The target is a DUF1810 domain-containing protein from Bacteroidales.

Target sequence: MNNIGTNNMILTKYKEYVTKYNLKRFVNAHRNVYASALKEIQAGKKQSHWMWYIFPQLHGLGHSSNSNYYGIIDRDKAIMFLHHPVLGKKLWEITMAMLAIDEKSADEILGGINALKFRSSMTLFNAVFPDNIFAEALHKFYDGKKMSAHWRC

Starting minibinder sequence: MNLEELIEKYSKILKRYDKVHDKVMETGSEEAKKELMKVFFEGRKVMAEIYDEMERLKKEGLLNQ

In silico complex, binder last:
């Protein structure tokens, strides 16, 4: 196989990969809002709009354009989010920041609607990476209660 | 390893992750949980290699954004 044929196959495989597992929308959003999101959580109160991008949830749980655009469609995409060298690290970091807040409920930190989104996000990631940081978040803020998922857990 | 090979390697890791994940959910064994962590970090390493290779190809003009 010559180098021209190999490069064409690589480009085709790259486009298939990007189409199926596109995380660029999250990377772009993180560039703009992650620093503010982390600072607000470390201070104990969400102040600006970033919930959809920072704590993704399962696709189909809401009816807004943002819930559709930023929804995680399947288990593989959730695992790939966690494996992503930027997104996975940031999710871990801000979840640890949530866990570091004492004596506040998720409602007090995030607001009522966003506390539901946080629970949904922790349920999603706990389903694919169990018995670790996402389970701790569910325990601390929701008494271990999860939202339902159709996945193999 | 080229990008196609890395993507195929990653696909195999995802399949292995699914199998070990099922064992963790069914048994709760500490051995299965340790294996899950091992497979998770193998996947993380390969994903980092995929993104490094994509960046190299972009710098060489062989891949679009």
């Amino acid at each position: 196989m010559n180098n021209i044929g190999t490069n064409n196959m690589i480009l085709t495989k790259y486009k298939e990969y990007v189409t199926k597992y596109n995380l660029k929308r999250f990377v772009n959003a993180h560039r703009n809002v992650y620093a503010s999101a982390l600072k607000e959580i470390q201070a104990g109160k969400k102040q600006s709009h970033w919930m959809w991008y920072i704590f993704p949830q399962l696709h189909g749980l809401g009816h807004s354009s943002n819930s559709n655009y930023y929804g995680i469609i399947d288990r593989d995409k959730a695992i790939m989010f966690l494996h992503h060298p930027v997104l996975g690290k940031k999710l871990w970091e801000i979840t640890m920041a949530m866990l570091a807040i004492d004596e506040k409920s998720a409602d007090e930190i995030l607001g009522g609607i966003n506390a539901l989104k946080f629970r949904s996000s922790m349920t999603l990631f706990n389903a694919v990476f169990p018995d670790n940081i996402f389970a701790e978040a569910l325990h601390k803020f929701y008494d271990g209660k999860k939202m339902s998922a159709h996945w193999r857990c | 390893m080229n990008l196609e090979e890395l993507i195929e390697k990653y696909s195999k890791i995802l399949k292995r992750y699914d199998k070990v994940h099922d064992k963790v959910m069914e048994t709760g064994s500490e051995e299965a949980k340790k294996e899950l962590m091992k497979v998770f970090f193998e996947g993380r390493k390969v994903m980092a290699e995929i993104y490094d290779e994509m960046e190299r190809l972009k710098k060489e003009g062989l891949l679009n954004q």

All structures and binding outcomes here come from a prediction model, not from measurement.

Scored D to E at position 18. Verdict: a predicted gain. On binder helix 1, D18 forms a salt bridge with target R75 while lying near the like charge of target D76. E18 rests against R75 without that bridge and is still near D76. The extra methylene may place the side chain more comfortably, but the contacts offer no clear explanation. This candidate becomes the current lead.

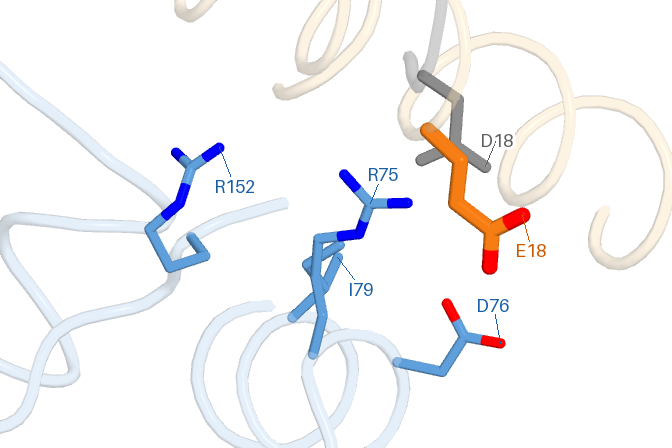
D (gray) to E (orange) at binder position 18, with target R75, D76, I79 and R152 in blue. Each close-up shows one of several predicted models, with close polar atoms joined by dashes; only those that persist from model to model count as bonds in the text.

Flagging F to H at position 41: predicted binding is probably indistinguishable from the current lead's. Neither ring at this helix 2 position keeps a steady contact with the target, which likely explains the indifference. F41 stays.

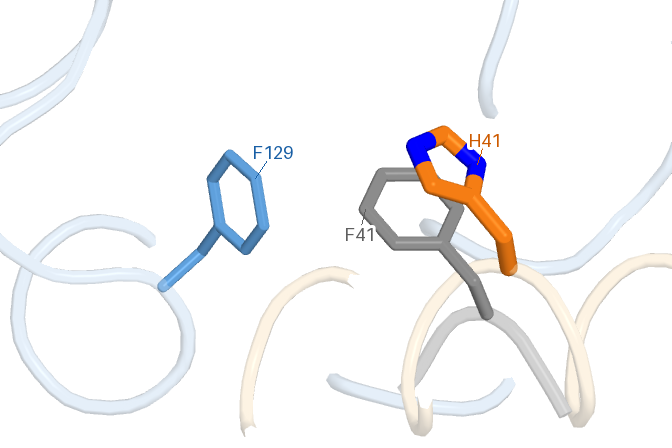
F to H at binder position 41, with target F129.

Versus the current lead, F to E at position 40 is predicted to bind far worse. Binder F40, on helix 2, lies against target L82, H83 and F129, and its backbone hydrogen bonds to H83. Glutamate still touches F129 and makes a hydrogen bond to H83, but loses L82. The likely problem is a charge, costly to strip of water, in a largely nonpolar patch. F40 stays.

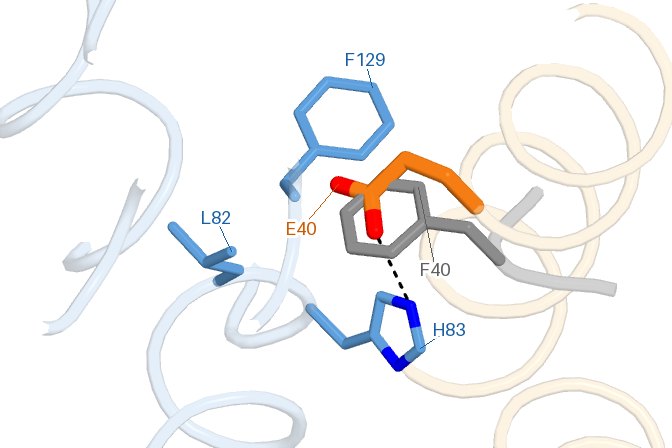
F to E at binder position 40, with target L82, H83 and F129.

Our calculations indicate that F to A at position 40 with L to F at position 62 strongly disfavors complex formation. Alanine only grazes target H83, vacating the space the ring fills. In the binder's terminal loop, F62 settles against target N7, which leucine hardly reaches, while binder E18 and D22 lose hold of target R75. The missing ring is the natural suspect, though neither mutation is tested alone here. Both are dropped.

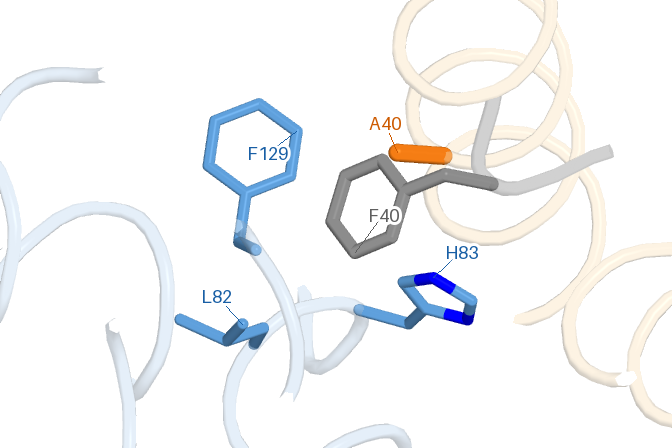
F to A at binder position 40, with target L82, H83 and F129.

Scored L to Y at position 14, D to E at position 22 and M to F at position 37. Verdict: a large predicted loss. On helix 1, binder Y14 keeps leucine's contacts with target D76 and I79 and adds a hydrogen bond to D76. On helix 2, F37 meets target F129 as methionine does. However, binder E22 loses aspartate's salt bridge to target R75, and binder E18 comes off that arginine too. Those losses may outweigh the new hydrogen bond. The lead is unchanged.

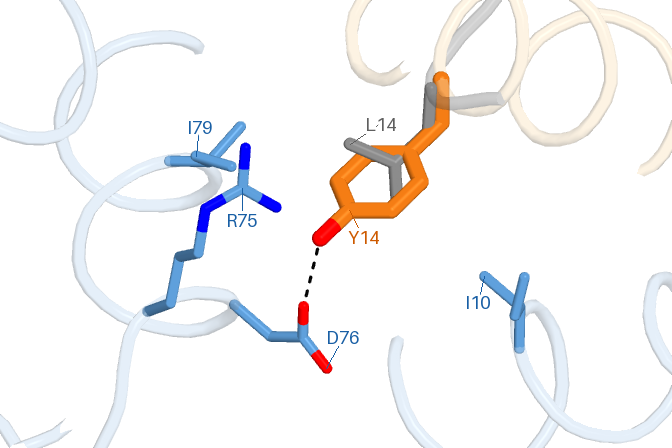
L to Y at binder position 14, with the old binder overlaid on the new pose near target I10, R75, D76 and I79.

Flagging L to A at position 3, F to Y at position 40 and M to R at position 54: expected to be much looser than the current lead. Binder Y40 keeps phenylalanine's contacts and adds a hydrogen bond to the backbone of target L82. Binder position 3, early in helix 1, makes little contact either way, and R54 on helix 2 lies against target Y14 as methionine does. The bridge from binder D22 to target R75 disappears, but binder E4 gains one to target K13. These contacts don't explain so large a drop. Nothing carries forward.

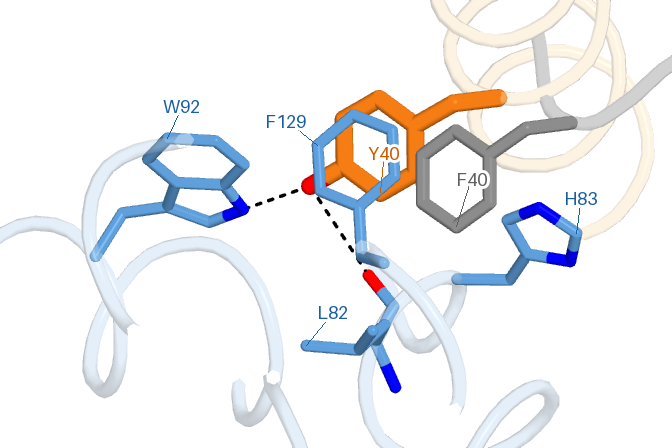
F to Y at binder position 40, with target L82, H83, W92 and F129.

Versus the current lead, Y to A at position 10, E to S at position 18 and L to M at position 63 are together predicted to bind worse. Binder Y10 on helix 1 presses against target M80 and H83 and hydrogen bonds to H83, all of which alanine gives up. Binder S18 only skims target R75, D76 and I79, while M63 in the loop keeps the contact with target L11. Shortening two interface side chains plausibly leaves too little contact, and the candidate is set aside.

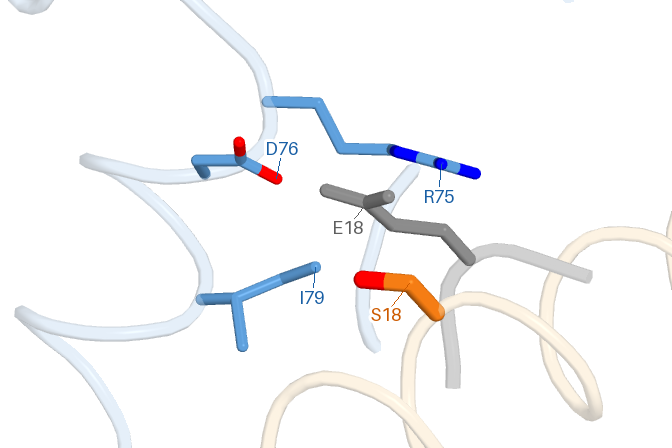
E to S at binder position 18, with target R75, D76 and I79.

Our calculations indicate that L to F at position 62 with L to N at position 63 disfavors complex formation. Binder L62 brushes target N7 and binder L63 rests on target L11, whereas neither replacement holds a steady contact. The polar asparagine may cost the loop a small hydrophobic anchor, though the two effects can't be separated. Both leucines stay.

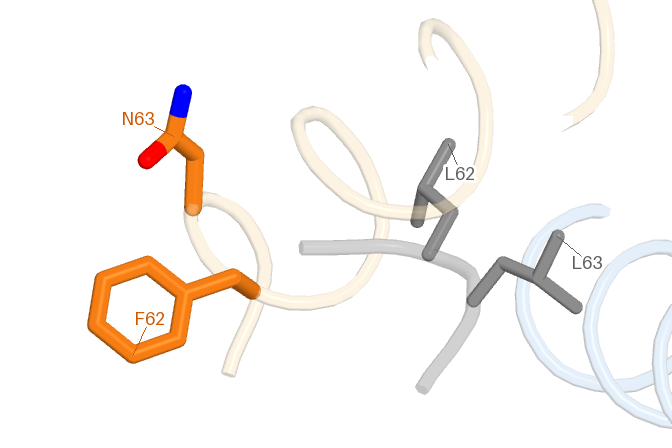
L to F at binder position 62 and L to N at position 63, with the old binder overlaid on the new pose.

Scored G to L at position 43 with Y to L at position 51, both on helix 2. Verdict: a large predicted loss. Binder L51 still meets target H84 and P85, and binder L43 now leans on target H83, which glycine scarcely touches. Meanwhile binder Y10 stops packing against H83, F40 loses its backbone hydrogen bond to it, and D22 loses its bridge to target R75. One reading is that the added bulk displaces the histidine's existing partners, although removing the tyrosine may also matter. Neither is kept.

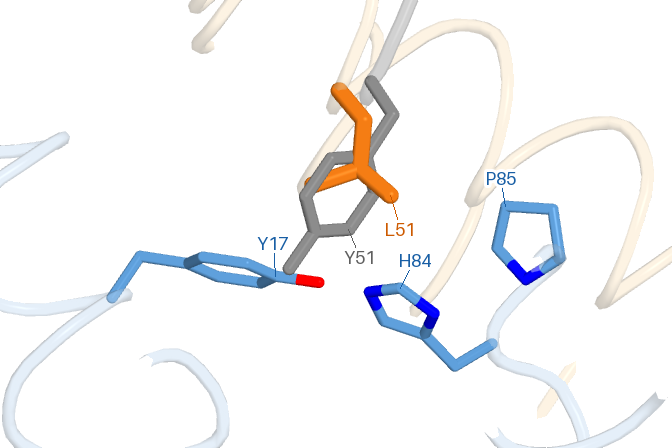
Y to L at binder position 51, with target Y17, H84 and P85.

Flagging E to D at position 8 with E to R at position 18: probably tighter than the current lead, by the model's prediction. Binder position 8 on helix 1 has no steady target contact with either acid. Binder R18 lies along target R75 and D76 and forms a salt bridge with D76, at the price of sitting near R75's positive charge. Binder Y10 also picks up target Y17. Turning repulsion from D76 into attraction is a plausible cause, though the arginine isn't tested alone. Both mutations enter the current lead.

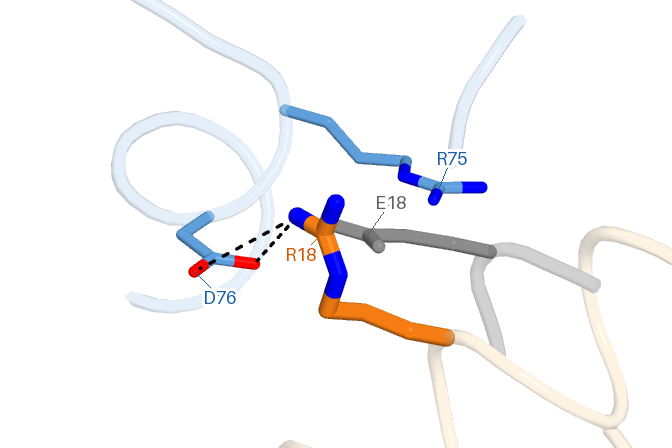
E to R at binder position 18, with target R75 and D76.

Versus the current lead, I to L at position 7, Y to W at position 10 and Y to N at position 17 are together predicted to bind far worse. All sit on helix 1. Position 7 trades target Y14 for target K13 and Y17. Binder W10 covers target I79, M80 and H83 but lacks tyrosine's hydrogen bond to H83. Binder N17 hydrogen bonds to target R75, giving up both the contact with target I79 and a hydrogen bond to the backbone of target V128. Each tyrosine combines packing with a polar contact, and that pairing may be hard to replace. The lead stands.

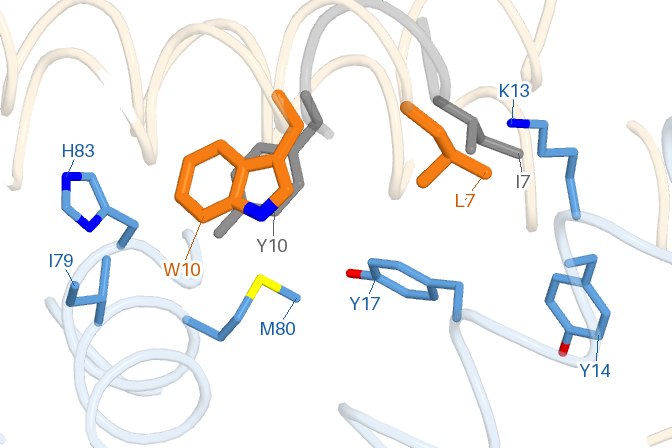
Y to W at binder position 10 and I to L at position 7, with target K13, Y14, Y17, I79, M80 and H83.

Our calculations indicate that E to Q at position 4, F to L at position 40 and R to W at position 44 together disfavor complex formation. Binder position 4 on helix 1 only grazes the target either way. Binder L40 keeps target L82 and F129 but lets go of H83. One turn along, W44 makes much more contact than arginine, reaching target H83, P85 and K89 and hydrogen bonding to the L82 backbone. That added contact apparently fails to offset the losses, perhaps chiefly the ring at 40. All three are dropped.

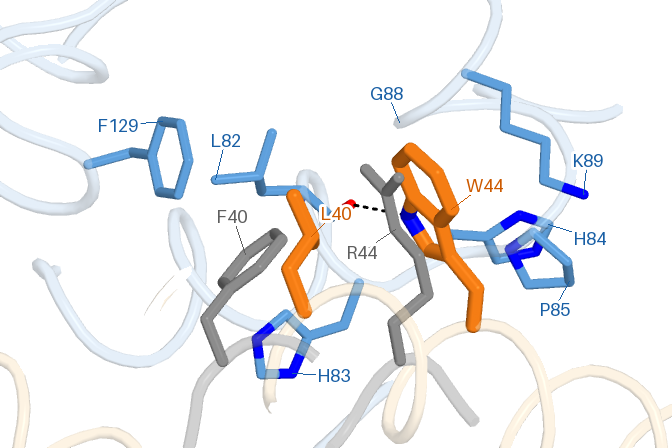
F to L at binder position 40 and R to W at position 44, with target residues including L82, H83, P85, K89 and F129.

Scored I to V at position 7, M to N at position 37 and M to S at position 54. Verdict: a predicted gain. Binder V7 touches target K13, Y14 and Y17, where isoleucine touches only Y14. Binder N37 and S54 retain the methionines' contacts with target F129 and Y14, respectively. Elsewhere, binder E4 gains hydrogen bonds to the backbone of target K13 and Y14, and binder M47 reaches target Y17, though binder H21 stops packing against target R75. Smaller side chains may let the helices settle closer, but no single mutation can take the credit. All three join the current lead.

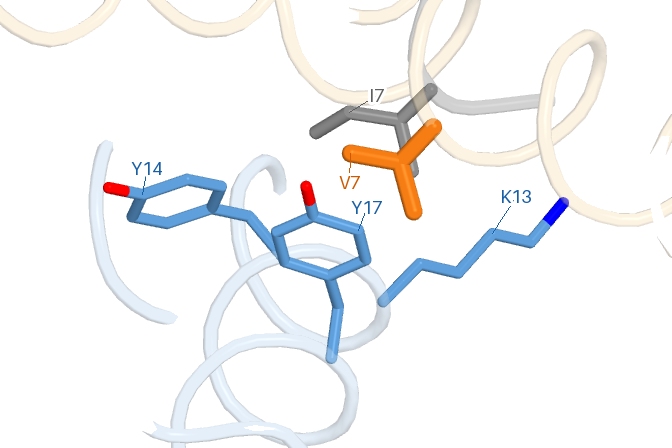
I to V at binder position 7, with target K13, Y14 and Y17.

Flagging Y to W at position 10, L to Q at position 14 and F to M at position 40: expected to be much looser than the current lead. Binder W10 and M40 keep their packing partners, but both positions lose their hydrogen bonds to target H83. Binder Q14 bonds to that histidine instead, abandoning leucine's contacts with target D76, I79 and M80. The bridge from binder D22 to target R75 also goes. A polar amide seems a poor substitute for leucine here, though any of the three could contribute. None is kept.

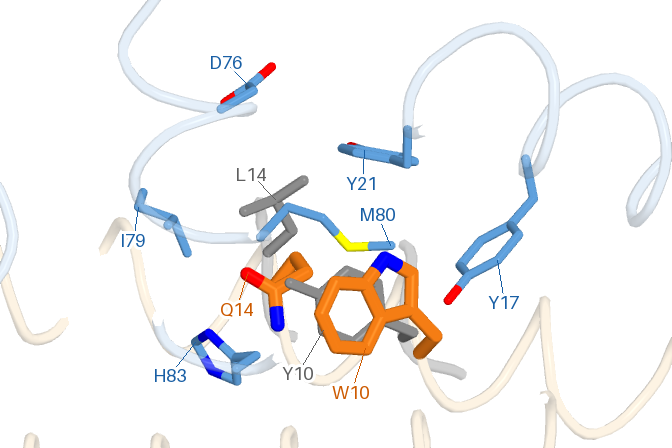
Y to W at binder position 10 and L to Q at position 14, with target residues including Y17, D76, I79, M80 and H83.

Versus the current lead, A to N at position 48 is predicted to bind about equally well. Both side chains at this helix 2 position just brush target P85, suggesting a rim position with room for an amide but no partner for it. A48 stays.

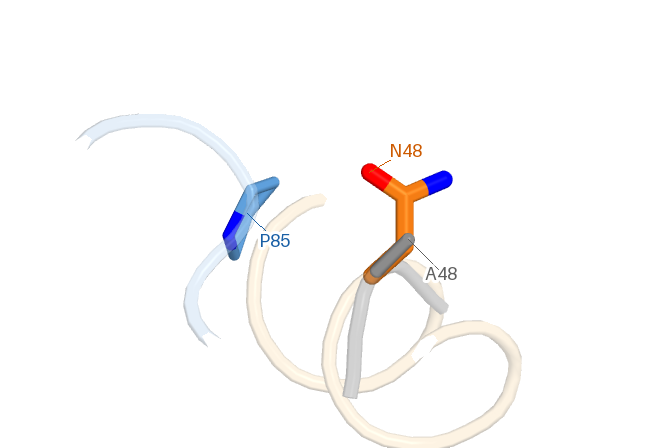
A to N at binder position 48, with target P85.

Our calculations indicate that R to K at position 18, H to M at position 21 and V to N at position 24 are together about neutral toward complex formation. Binder K18 preserves the salt bridge to target D76. Further along helix 1, M21 exchanges histidine's hydrogen bonds to target R75 and the A127 backbone for packing against R75 and I79, while still touching V128. Binder position 24 remains at the fringe near target P130. The retained charge and added packing may balance the lost bonds. The lead is unchanged.

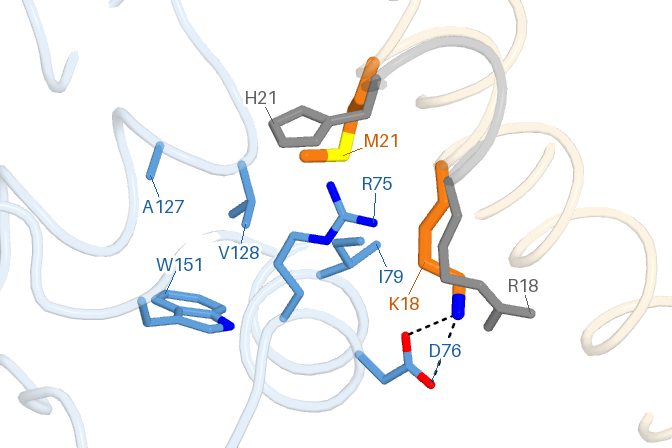
H to M at binder position 21 and R to K at position 18, with target residues including R75, D76, I79, A127 and V128.

Scored Q to Y at position 65. Verdict: about neutral in the prediction. At the binder's C-terminus, glutamine grazes target K24, whereas tyrosine lies against target K15. A contact at a presumably mobile chain end may be worth little. Q65 stays.

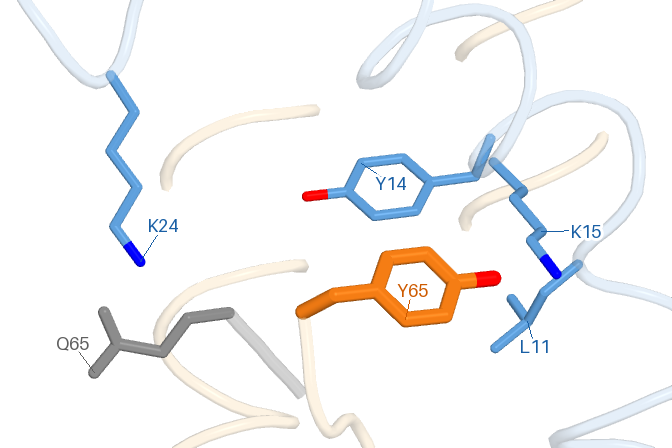
Q to Y at binder position 65, with target L11, Y14, K15 and K24.

The best design overall carries I to V at position 7, E to D at position 8, D to R at position 18, M to N at position 37 and M to S at position 54. It is predicted to bind far better than the start, with a confidently modelled interface in which binder D8 also forms a salt bridge with target K13.

Final sequence: MNLEELVDKYSKILKRYRKVHDKVMETGSEEAKKELNKVFFEGRKVMAEIYDESERLKKEGLLNQ

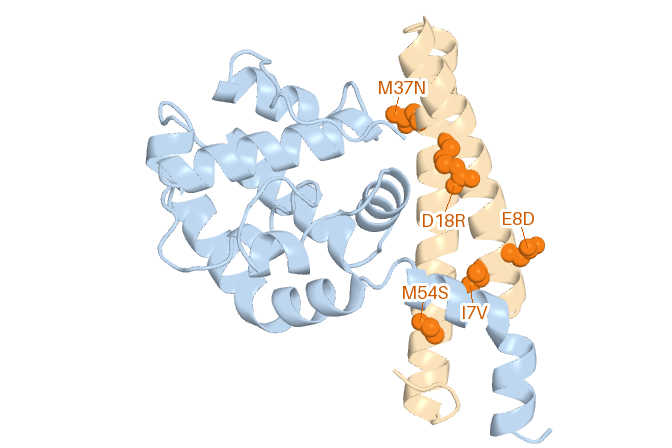
The final complex, with the target in pale blue, the binder in pale orange and side chains that differ from the start as orange spheres.

For this target, the predictions favor a binder that surrounds target H83 and covers the nonpolar surface of I79, M80, L82 and F129. On the binder, that means phenylalanine at 40, tyrosines that both pack and hydrogen bond at 10 and 17, and leucine at 14, supported by M47 and Y51. Every candidate replacing F40 fares worse, although only glutamate is tested alone. Beside this patch, the predictions favor a long, positive side chain at binder 18 for target D76 and aspartate at binder 22 for target R75. They also favor smaller residues at binder 7, 37 and 54 as a set, and appear to prefer a nonpolar residue at 63.

The clearest thing to avoid is a negative charge at binder 40. Combined mutations also argue against adding bulk at 43, removing the tyrosines or putting a polar side chain at 14, even when new contacts appear. The substitutions tried at binder 41, 48 and 65 make little predicted difference.